The target is the regulatory protein RecX from an unclassified Acidobacteriota bacterium, possibly a single domain of it.

Target sequence: MPRESAYLDGLRLLGRRELSVAGLRARLIDREHPPDDVDAAIAHLVETGALDDARVARAHARTATKVKGRGRLRVARELQMMGIAKEVAAEALGEVFGDLDERAMIARALQKKLRGRPRIASPAEHARLYQFLMRQGFSPAGIVAALRTLGGRADSIE

Starting binder: DDEDDDEDEDDEEAPRSTRLRRIRIIEAVFPAEPGSEEARRLRRLLRRLSERSDRGDRRDNEELDREIDELLEAVLEYALERDRDEVD

Modelled complex:
């Protein structure tokens, strides 16, 4: 039997770090709060604004893009892993990525990875850069365009 | 190779973001009735703390963190005592 209410326990957990609804639910259940109490606590925390998945999604997306340079597809997967509903995630992604130029983001990531070199040195490097950009969450079409431009007149047929 | 993705980003939350989150929790927990003079005083206090955080004065940061943490602890402790009294 928990010694404190699920609501108060939820506030303590949120004081330590930002959590999504799903993240807090899992933690309160792990701390042996009855499911009905957890549901009531979450509803109360949402009502007061202490818990807000839209805020969590926007903050994560902004940090992931502006600080880490991650692409839309990766940020979408990260929000899903945080348990944020698809509709909430889509709205946050639209707000954050609507003002961003993916081509410029890919170019910056490539410039950093190549340490300023203007060309790709080999087909092996091309493949490695493609996989790196895919892991970062950029669109396949954007990646192909960026790598073709960086390859200059060489088609990287090798 | 790029150690790329610092998956610990959530664990390294910026100090300003932590302050704002804790301020929201203090406001959510505070036991005064909505619209009361105590609630209005709290909102004014929290606004001032938030404004200090937005200024980002390095000389003030440690004291600001301490003030917010002490207030959060006090409010949570009060709420815990109220919950225990309600059960008994």
């Amino acid at each position: 039997m928990p010694r404190e209410s699920a609501y108060l326990d939820g506030l303590r957990l949120l004081g330590r770090r930002e959590l999504s609804v799903a993240g807090l639910r899992a933690r309160l259940i792990d701390r042996e709060h009855p499911p009905d109490d957890v549901d009531a606590a979450i509803a109360h925390l949402v009502e007061t604004g202490a818990l807000d998945d839209a805020r969590v999604a926007r903050a994560h997306a902004r940090t992931a893009t502006k600080v880490k340079g991650r692409g839309r597809l990766r940020v979408a997967r990260e929000l899903q892993m945080m348990g944020i509903a698809k509709e909430v995630a889509a709205e946050a992604l639209g707000e954050v990525f609507g003002d961003l130029d993916e081509r410029a983001m890919i170019a910056r990531a490539l410039q950093k990875k190549l340490r300023g070199r203007p060309r790709i040195a080999s087909p092996a490097e091309h493949a490695r850069l493609y996989q790196f950009l895919m892991r970062q969450g950029f669109s396949p079409a954007g990646i192909v365009a960026a790598l073709r431009t960086l390859g200059g007149r060489a088609d990287s047929i090798e | 190779d790029d150690e790329d993705d610092d998956e610990d980003e959530d664990d390294e939350e910026a100090p300003r973001s932590t302050r704002l989150r804790r301020i929201r929790i203090i406001e959510a927990v505070f036991p005064a009735e909505p619209g009361s003079e105590e609630a209005r005083r709290l909102r004014r206090l929290l606004r001032r703390l938030s404004e200090r955080s937005d200024r980002g004065d390095r000389r003030d940061n440690e004291e600001l963190d301490r003030e917010i943490d002490e207030l959060l602890e006090a409010v949570l402790e009060y709420a815990l005592e109220r919950d225990r009294d309600e059960v008994d």

Every structure and outcome described here is a computed prediction, and no binding has been measured.

## Trial 1: R24N, A28M and L76I

Judged against the starting design, the R24N, A28M and L76I variant has a looser predicted hold on the target. Originally, binder Arg24 lies against target Arg55 despite their shared charge, and binder Leu76 rests on target Arg12. Binder Ala28 grazes target Tyr7, Thr48 and Ala50. The variant cannot be placed reliably, so its contacts are unknown. Methionine may be too long for the space at position 28, but either accompanying mutation could be responsible. The starting design remains the baseline.

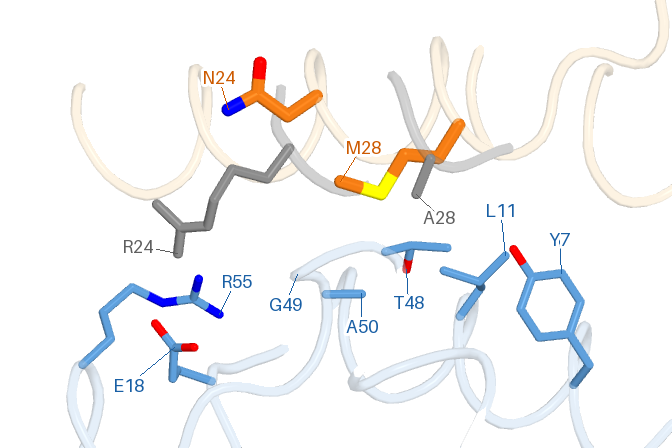
A28M and R24N near target Tyr7, Thr48, Ala50 and Arg55, with old side chains in gray, new ones in orange and target residues in blue. In every panel, a dashed line is a polar contact in that particular model; the text counts only contacts that most of the models share.

## Trial 2: D2E, D5N and E9D

Together, D2E, D5N and E9D leave the binder's modelled hold about as it was. All three fall in its acidic N-terminal stretch. Glu2 brushes target Lys113 just as Asp2 does, while Asn5 gives up the hydrogen bond from Asp5 to target Gln136. Shortening Glu9 to aspartate trades a salt bridge with target Lys68 for a glancing contact with target Arg17. These polar interactions seem to count for little, perhaps because water competes well for exposed groups. The mutations are not kept.

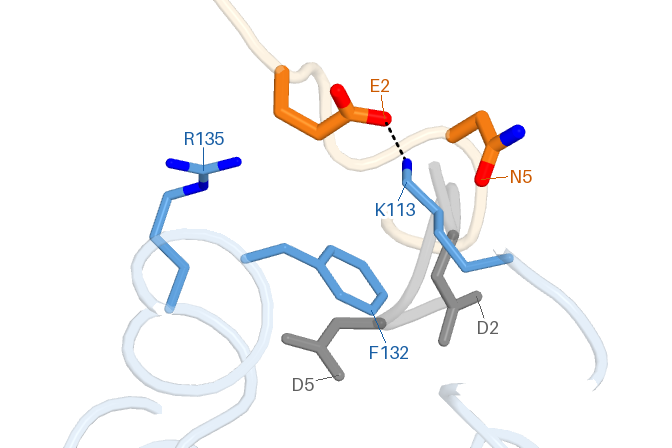
D5N and D2E near target Lys113, Phe132 and Arg135, with the old binder laid onto the new pose.

## Trial 3: R22K and L45R

With R22K and L45R, the complex is predicted to form more readily. Arg22, in the binder's second helix, donates a hydrogen bond to the backbone of target Gly15, whereas Lys22 only skims that residue. Position 45, in the third helix, has no lasting contact with the target as leucine or arginine. Binder Arg21 also loses its salt bridge to target Glu18. The contacts therefore do not explain the gain, and neither mutation can be credited alone. Both enter the baseline.

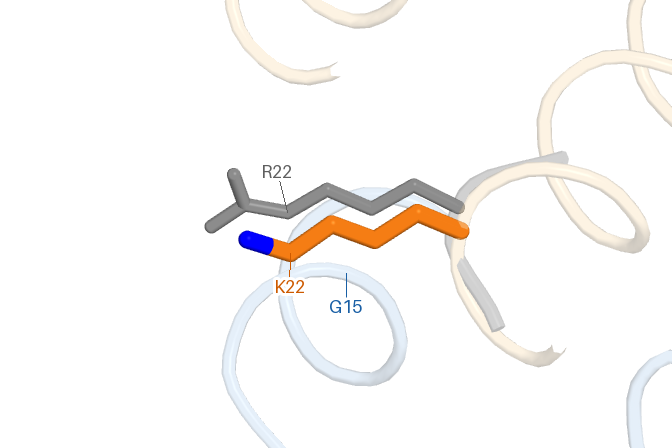
R22K beside target Gly15.

## Trial 4: E9A

When E9A is introduced into the baseline, predicted binding holds steady. By now the binder's loop residue Glu9 makes only marginal contact with target Lys68 and Arg70. Ala9 makes no consistent contact, while binder Asp6 gains a backbone hydrogen bond to Arg70. As trial 2 also suggests, glutamate appears dispensable here. The baseline retains Glu9.

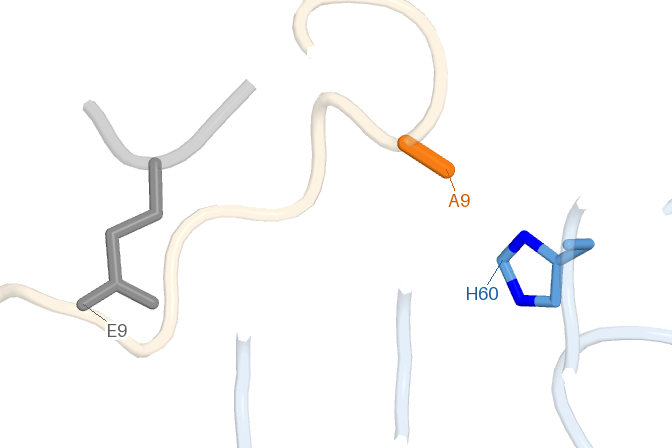
E9A near target His60, with the old binder superimposed on the new pose.

## Trial 5: E3P and K22F

Adding E3P and K22F should make binding much weaker. In the baseline, binder Glu3 lightly touches target Lys113 and binder Lys22 lightly touches target Gly15. The variant has no dependable binding position. Proline removes a charge and constrains the backbone of the first helix, while phenylalanine puts a rigid ring where a flexible, charged chain lies near the target backbone. Either could be disruptive, and the pair is discarded.

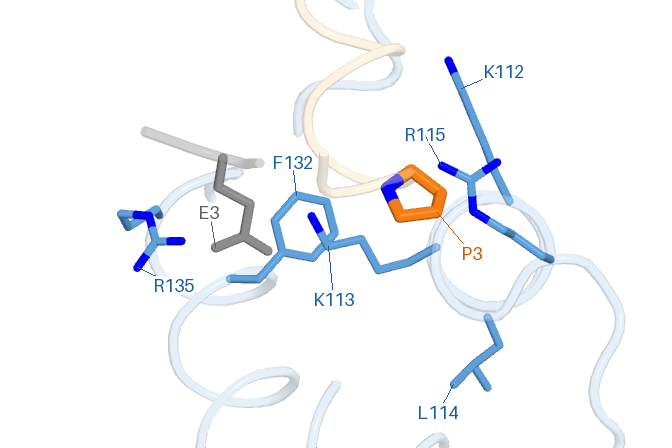
E3P near target Lys113, Arg115 and Arg135, with the variant laid onto the earlier design's pose.

## Trial 6: E77T

The E77T variant's computed hold is neither firmer nor looser than the baseline's. Glu77, in the binder's fourth helix, forms a salt bridge with target Arg12, and the shorter, neutral threonine makes no regular contact. Binder Glu73, one helical turn away, also pairs with Arg12 in the baseline, which may make the bridge from position 77 redundant. The mutation is not adopted.

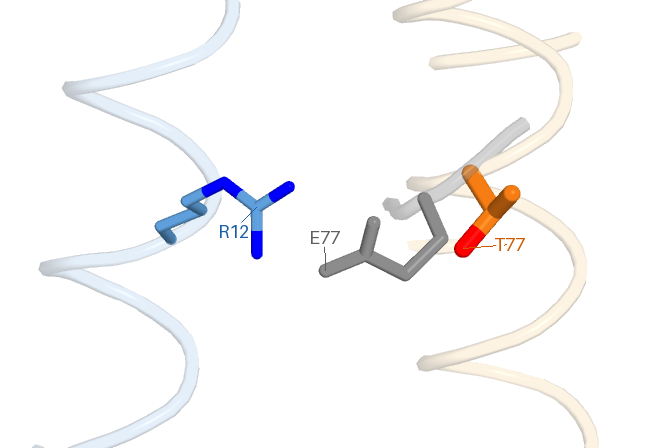
E77T beside target Arg12.

## Trial 7: D1Q, I25L and L72T

D1Q, I25L and L72T leave the predicted hold far looser. Before mutation, binder Ile25 sits on target Leu11 and Leu14, binder Leu72 grazes target Gly15, and binder Asp1 grazes target Lys113. Afterward, no clear docking arrangement emerges. Leucine matches isoleucine in size but branches farther from the backbone, so it may fit the two target leucines differently. Threonine at position 72 also removes nonpolar surface near the same target helix. These effects cannot be separated, and the baseline stands.

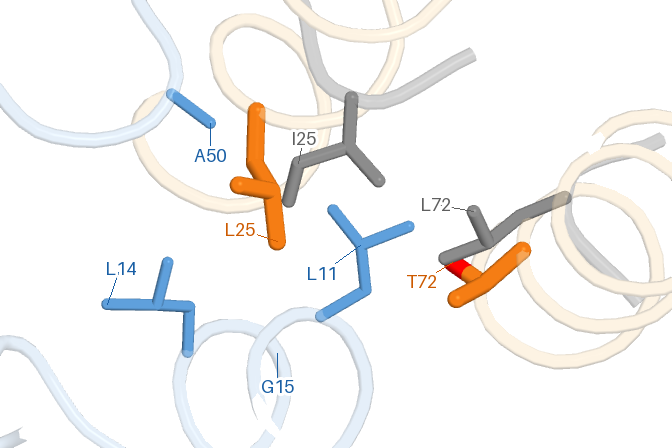
I25L and L72T near target Leu11, Leu14, Gly15 and Ala50.

## Trial 8: E3R, I25F and A79E

Upon E3R, I25F and A79E, the complex is expected to form far less readily, and the binder's placement becomes uncertain. Each mutation has a plausible cost. Phenylalanine may crowd target Leu11 and Leu14, where binder Ile25 fits. Glutamate puts a charge where binder Ala79 just reaches the nonpolar target Leu8. Arginine reverses the charge of binder Glu3 beside the positive target Lys113. No single cause is isolated, and all three are dropped.

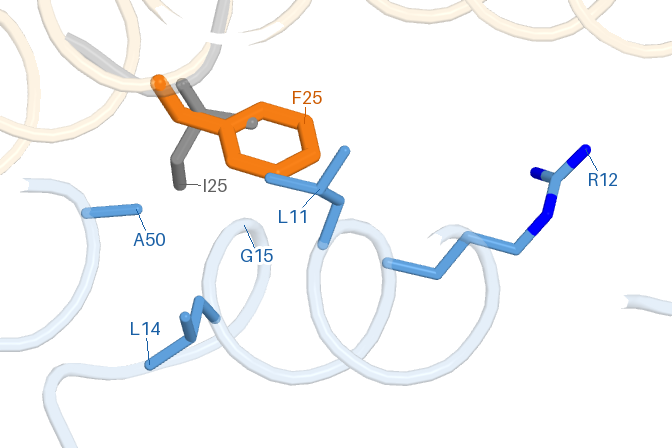
I25F near target Leu11, Leu14 and Gly15, with the variant superimposed on the earlier design's pose.

## Trial 9: R21N, K22S and E73Q

When R21N, K22S and E73Q are introduced, modelled binding declines sharply. In the baseline, binder Arg21 hydrogen-bonds to the backbone of target Leu14 and Gly15 and lies along Arg17 and Glu18. This spot, where a target helix gives way to a loop, suits arginine because helix ends expose carbonyl oxygens to a positive donor. Asparagine is probably too short to do the same job. However, the variant also replaces binder Lys22, beside target Gly15, and neutralizes binder Glu73, a salt-bridge partner of target Arg12. It yields no trustworthy complex to distinguish these effects and is not kept.

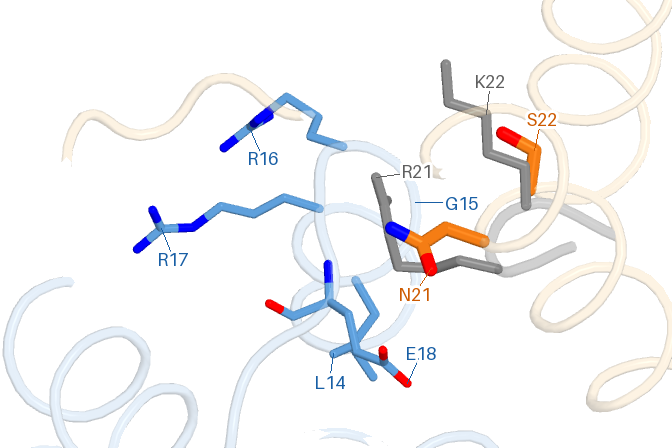
R21N and K22S beside the target segment from Leu14 to Glu18.

## Trial 10: D10K and R21W

Adding D10K and R21W should weaken binding greatly. The model again fails to settle on a position for the binder. Tryptophan is large but lacks the charge and multiple hydrogen-bond donors that binder Arg21 offers the backbone of target Leu14 and Gly15. D10K also places a positive charge where binder Asp10 brushes target Lys68. With trial 9, this points to a need for Arg21, although it is never mutated alone. The baseline is unchanged.

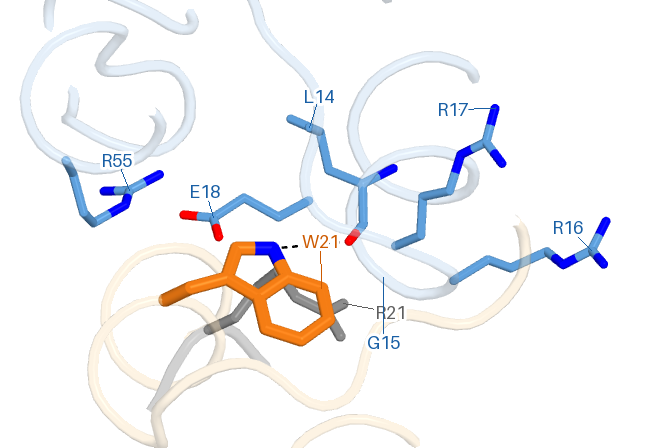
R21W near target Leu14, Gly15, Arg17, Glu18 and Arg55.

## Trial 11: E3S

Against the baseline, the E3S variant's predicted hold is about equally firm. Binder Glu3 has a faint contact with target Lys113, and Ser3 has an equally faint one with target Arg135. Losing this negative charge is thus unlikely by itself to explain trials 5 and 8, though proline or arginine could bring problems that serine does not. Glu3 stays.

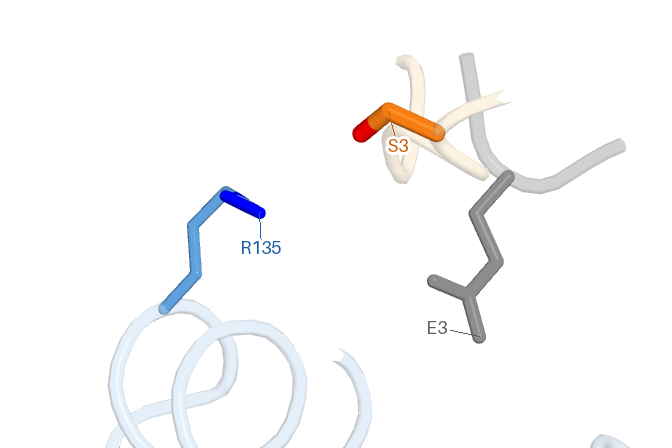
E3S near target Arg135, with the old binder laid onto the new pose.

## Trial 12: I25Y and V29F

I25Y and V29F leave the computed hold much looser. Binder Ile25 nestles against target Leu11 and Leu14, and Val29, a turn farther along the second helix, just reaches Leu11. With aromatic rings at both positions, no convincing bound arrangement is found. The patch is hydrophobic, but it may lack room for so much bulk. Neither mutation is retained.

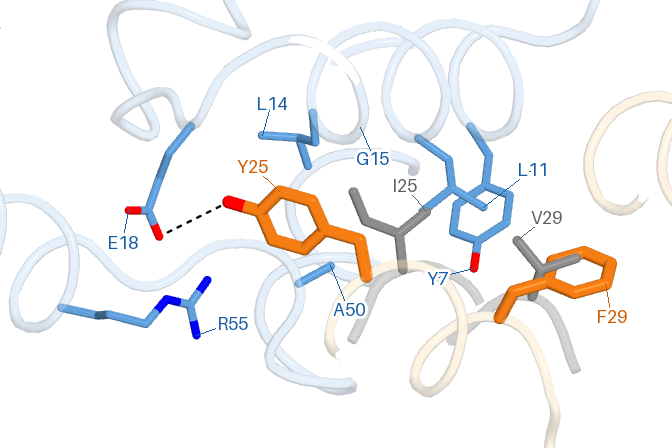
I25Y and V29F near target Tyr7, Leu11, Leu14 and Ala50.

## Trial 13: L76Q

Upon L76Q, the complex is predicted to form less readily. Both leucine and glutamine at this position in the binder's fourth helix lie against target Arg12, so the partner is the same and the chemistry differs. Arginine has a hydrocarbon stem beneath its charged tip, and leucine probably covers that stem better than a polar amide does. Leu76 remains in the baseline.

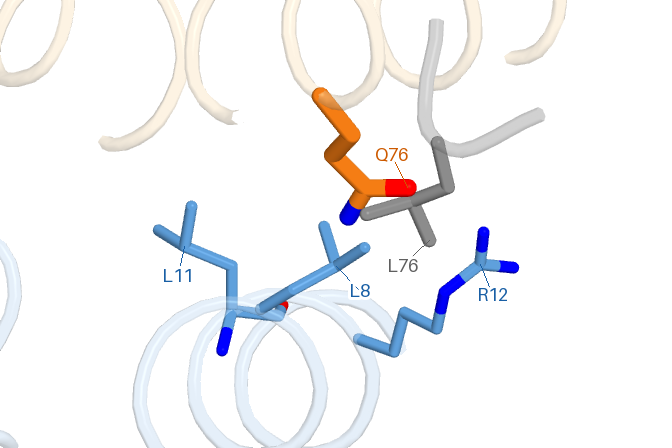
L76Q near target Leu8, Leu11 and Arg12.

## Trial 14: A28S

When A28S is introduced, predicted binding improves greatly. Binder Ala28 rests on target Thr48 and makes a backbone hydrogen bond to target Tyr7. Ser28 no longer shows that bond but sits against both Thr48 and Ala50, while binder Ile25 loses its packing with target Leu11.

The gain belongs to this one mutation, yet these modest shifts do not fully explain its size, and no new hydrogen bond appears. Serine may simply fill a small, partly polar space better than alanine, a space that the methionine of trial 1 could overfill. A28S joins the baseline.

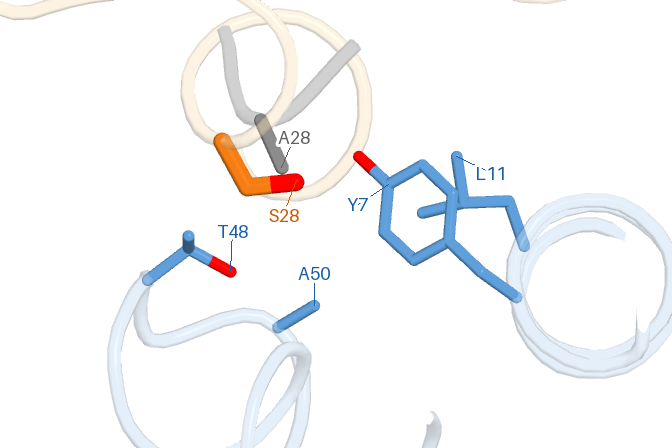
A28S near target Tyr7, Leu11, Thr48 and Ala50.

## Trial 15: I25V, L72F and L80A

Adding I25V, L72F and L80A should make binding tighter. Binder Ile25 now contacts only target Leu14, whereas the smaller Val25 meets both Leu11 and Leu14. Binder Leu72 merely skims target Gly15, but Phe72 lies against Gly15 and Leu11. Because glycine has no side chain, it leaves an open patch on a helix that a flat ring can cover.

There are apparent costs: Ala80 keeps little of the contact between binder Leu80 and target Leu8, and binder Glu13 approaches the like-charged target Glu18. Better packing around Leu11 plausibly outweighs them, though no mutation is tested separately. All three are carried forward.

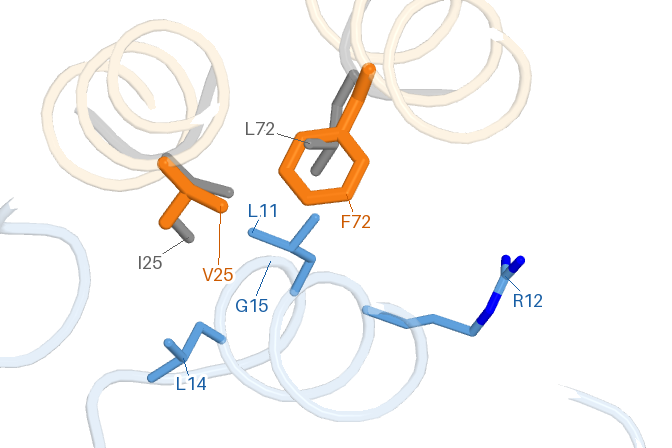
I25V and L72F near target Leu11, Arg12, Leu14 and Gly15.

## Trial 16: D1Q and D8F

The D1Q and D8F variant's modelled hold is neither firmer nor looser than the baseline's. Gln1 loses the slight contacts of binder Asp1 with target Lys113 and Arg115. Binder Asp8 has no stable partner, while Phe8 settles against target His60, Glu78 and Met82. The added contact brings no net gain, possibly because pinning down a loop residue costs flexibility. The mutations are not kept.

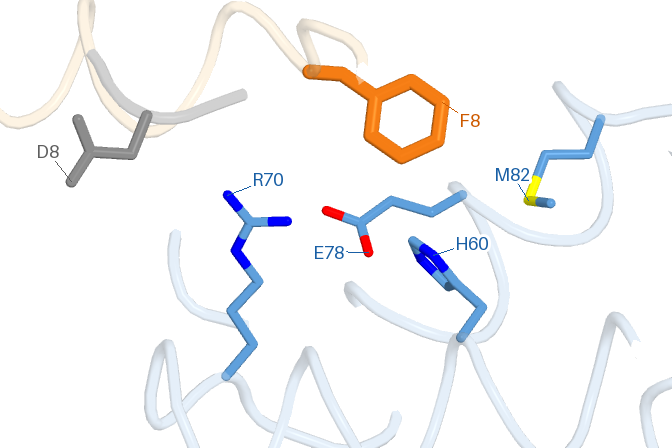
D8F near target His60, Glu78 and Met82, with the old binder superimposed on the new pose.

## The final design

The best design is the one from trial 15, carrying R22K, I25V, A28S, L45R, L72F and L80A. It is predicted to bind far better than the starting design, and its interface is modelled with confidence.

Final binder: DDEDDDEDEDDEEAPRSTRLRKIRVIESVFPAEPGSEEARRLRRRLRRLSERSDRGDRRDNEELDREIDELFEAVLEYAAERDRDEVD

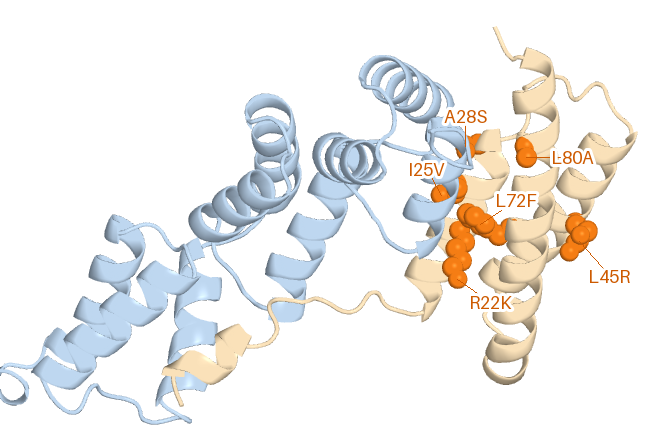
The final complex, with the target in pale blue, the binder in pale orange and the side chains that differ from the start as orange spheres.

## What the target wants

The predictions favor a binder whose second and fourth helices fit closely around target Leu11, Arg12, Leu14 and Gly15. On the second helix, they favor arginine at position 21 for the target backbone, compact valines at 25 and 29 for the leucine patch, and serine at 28 against target Thr48 and Ala50. On the fourth, they favor phenylalanine at 72 over Leu11 and Gly15 and a nonpolar leucine at 76 against Leu11 and Arg12, with Glu73 pairing with that arginine. Only the preferences at 28 and 76 rest on single mutations.

The binder's acidic N-terminal stretch complements target Lys68, Arg74, Lys113 and Arg135, but several of its charges appear individually dispensable, as does that of binder Glu77. The predictions argue against glutamine at position 76 and, on the evidence of combined mutations, against replacing Arg21, putting leucine at 25, or adding bulky side chains at 22, 25, 28 and 29.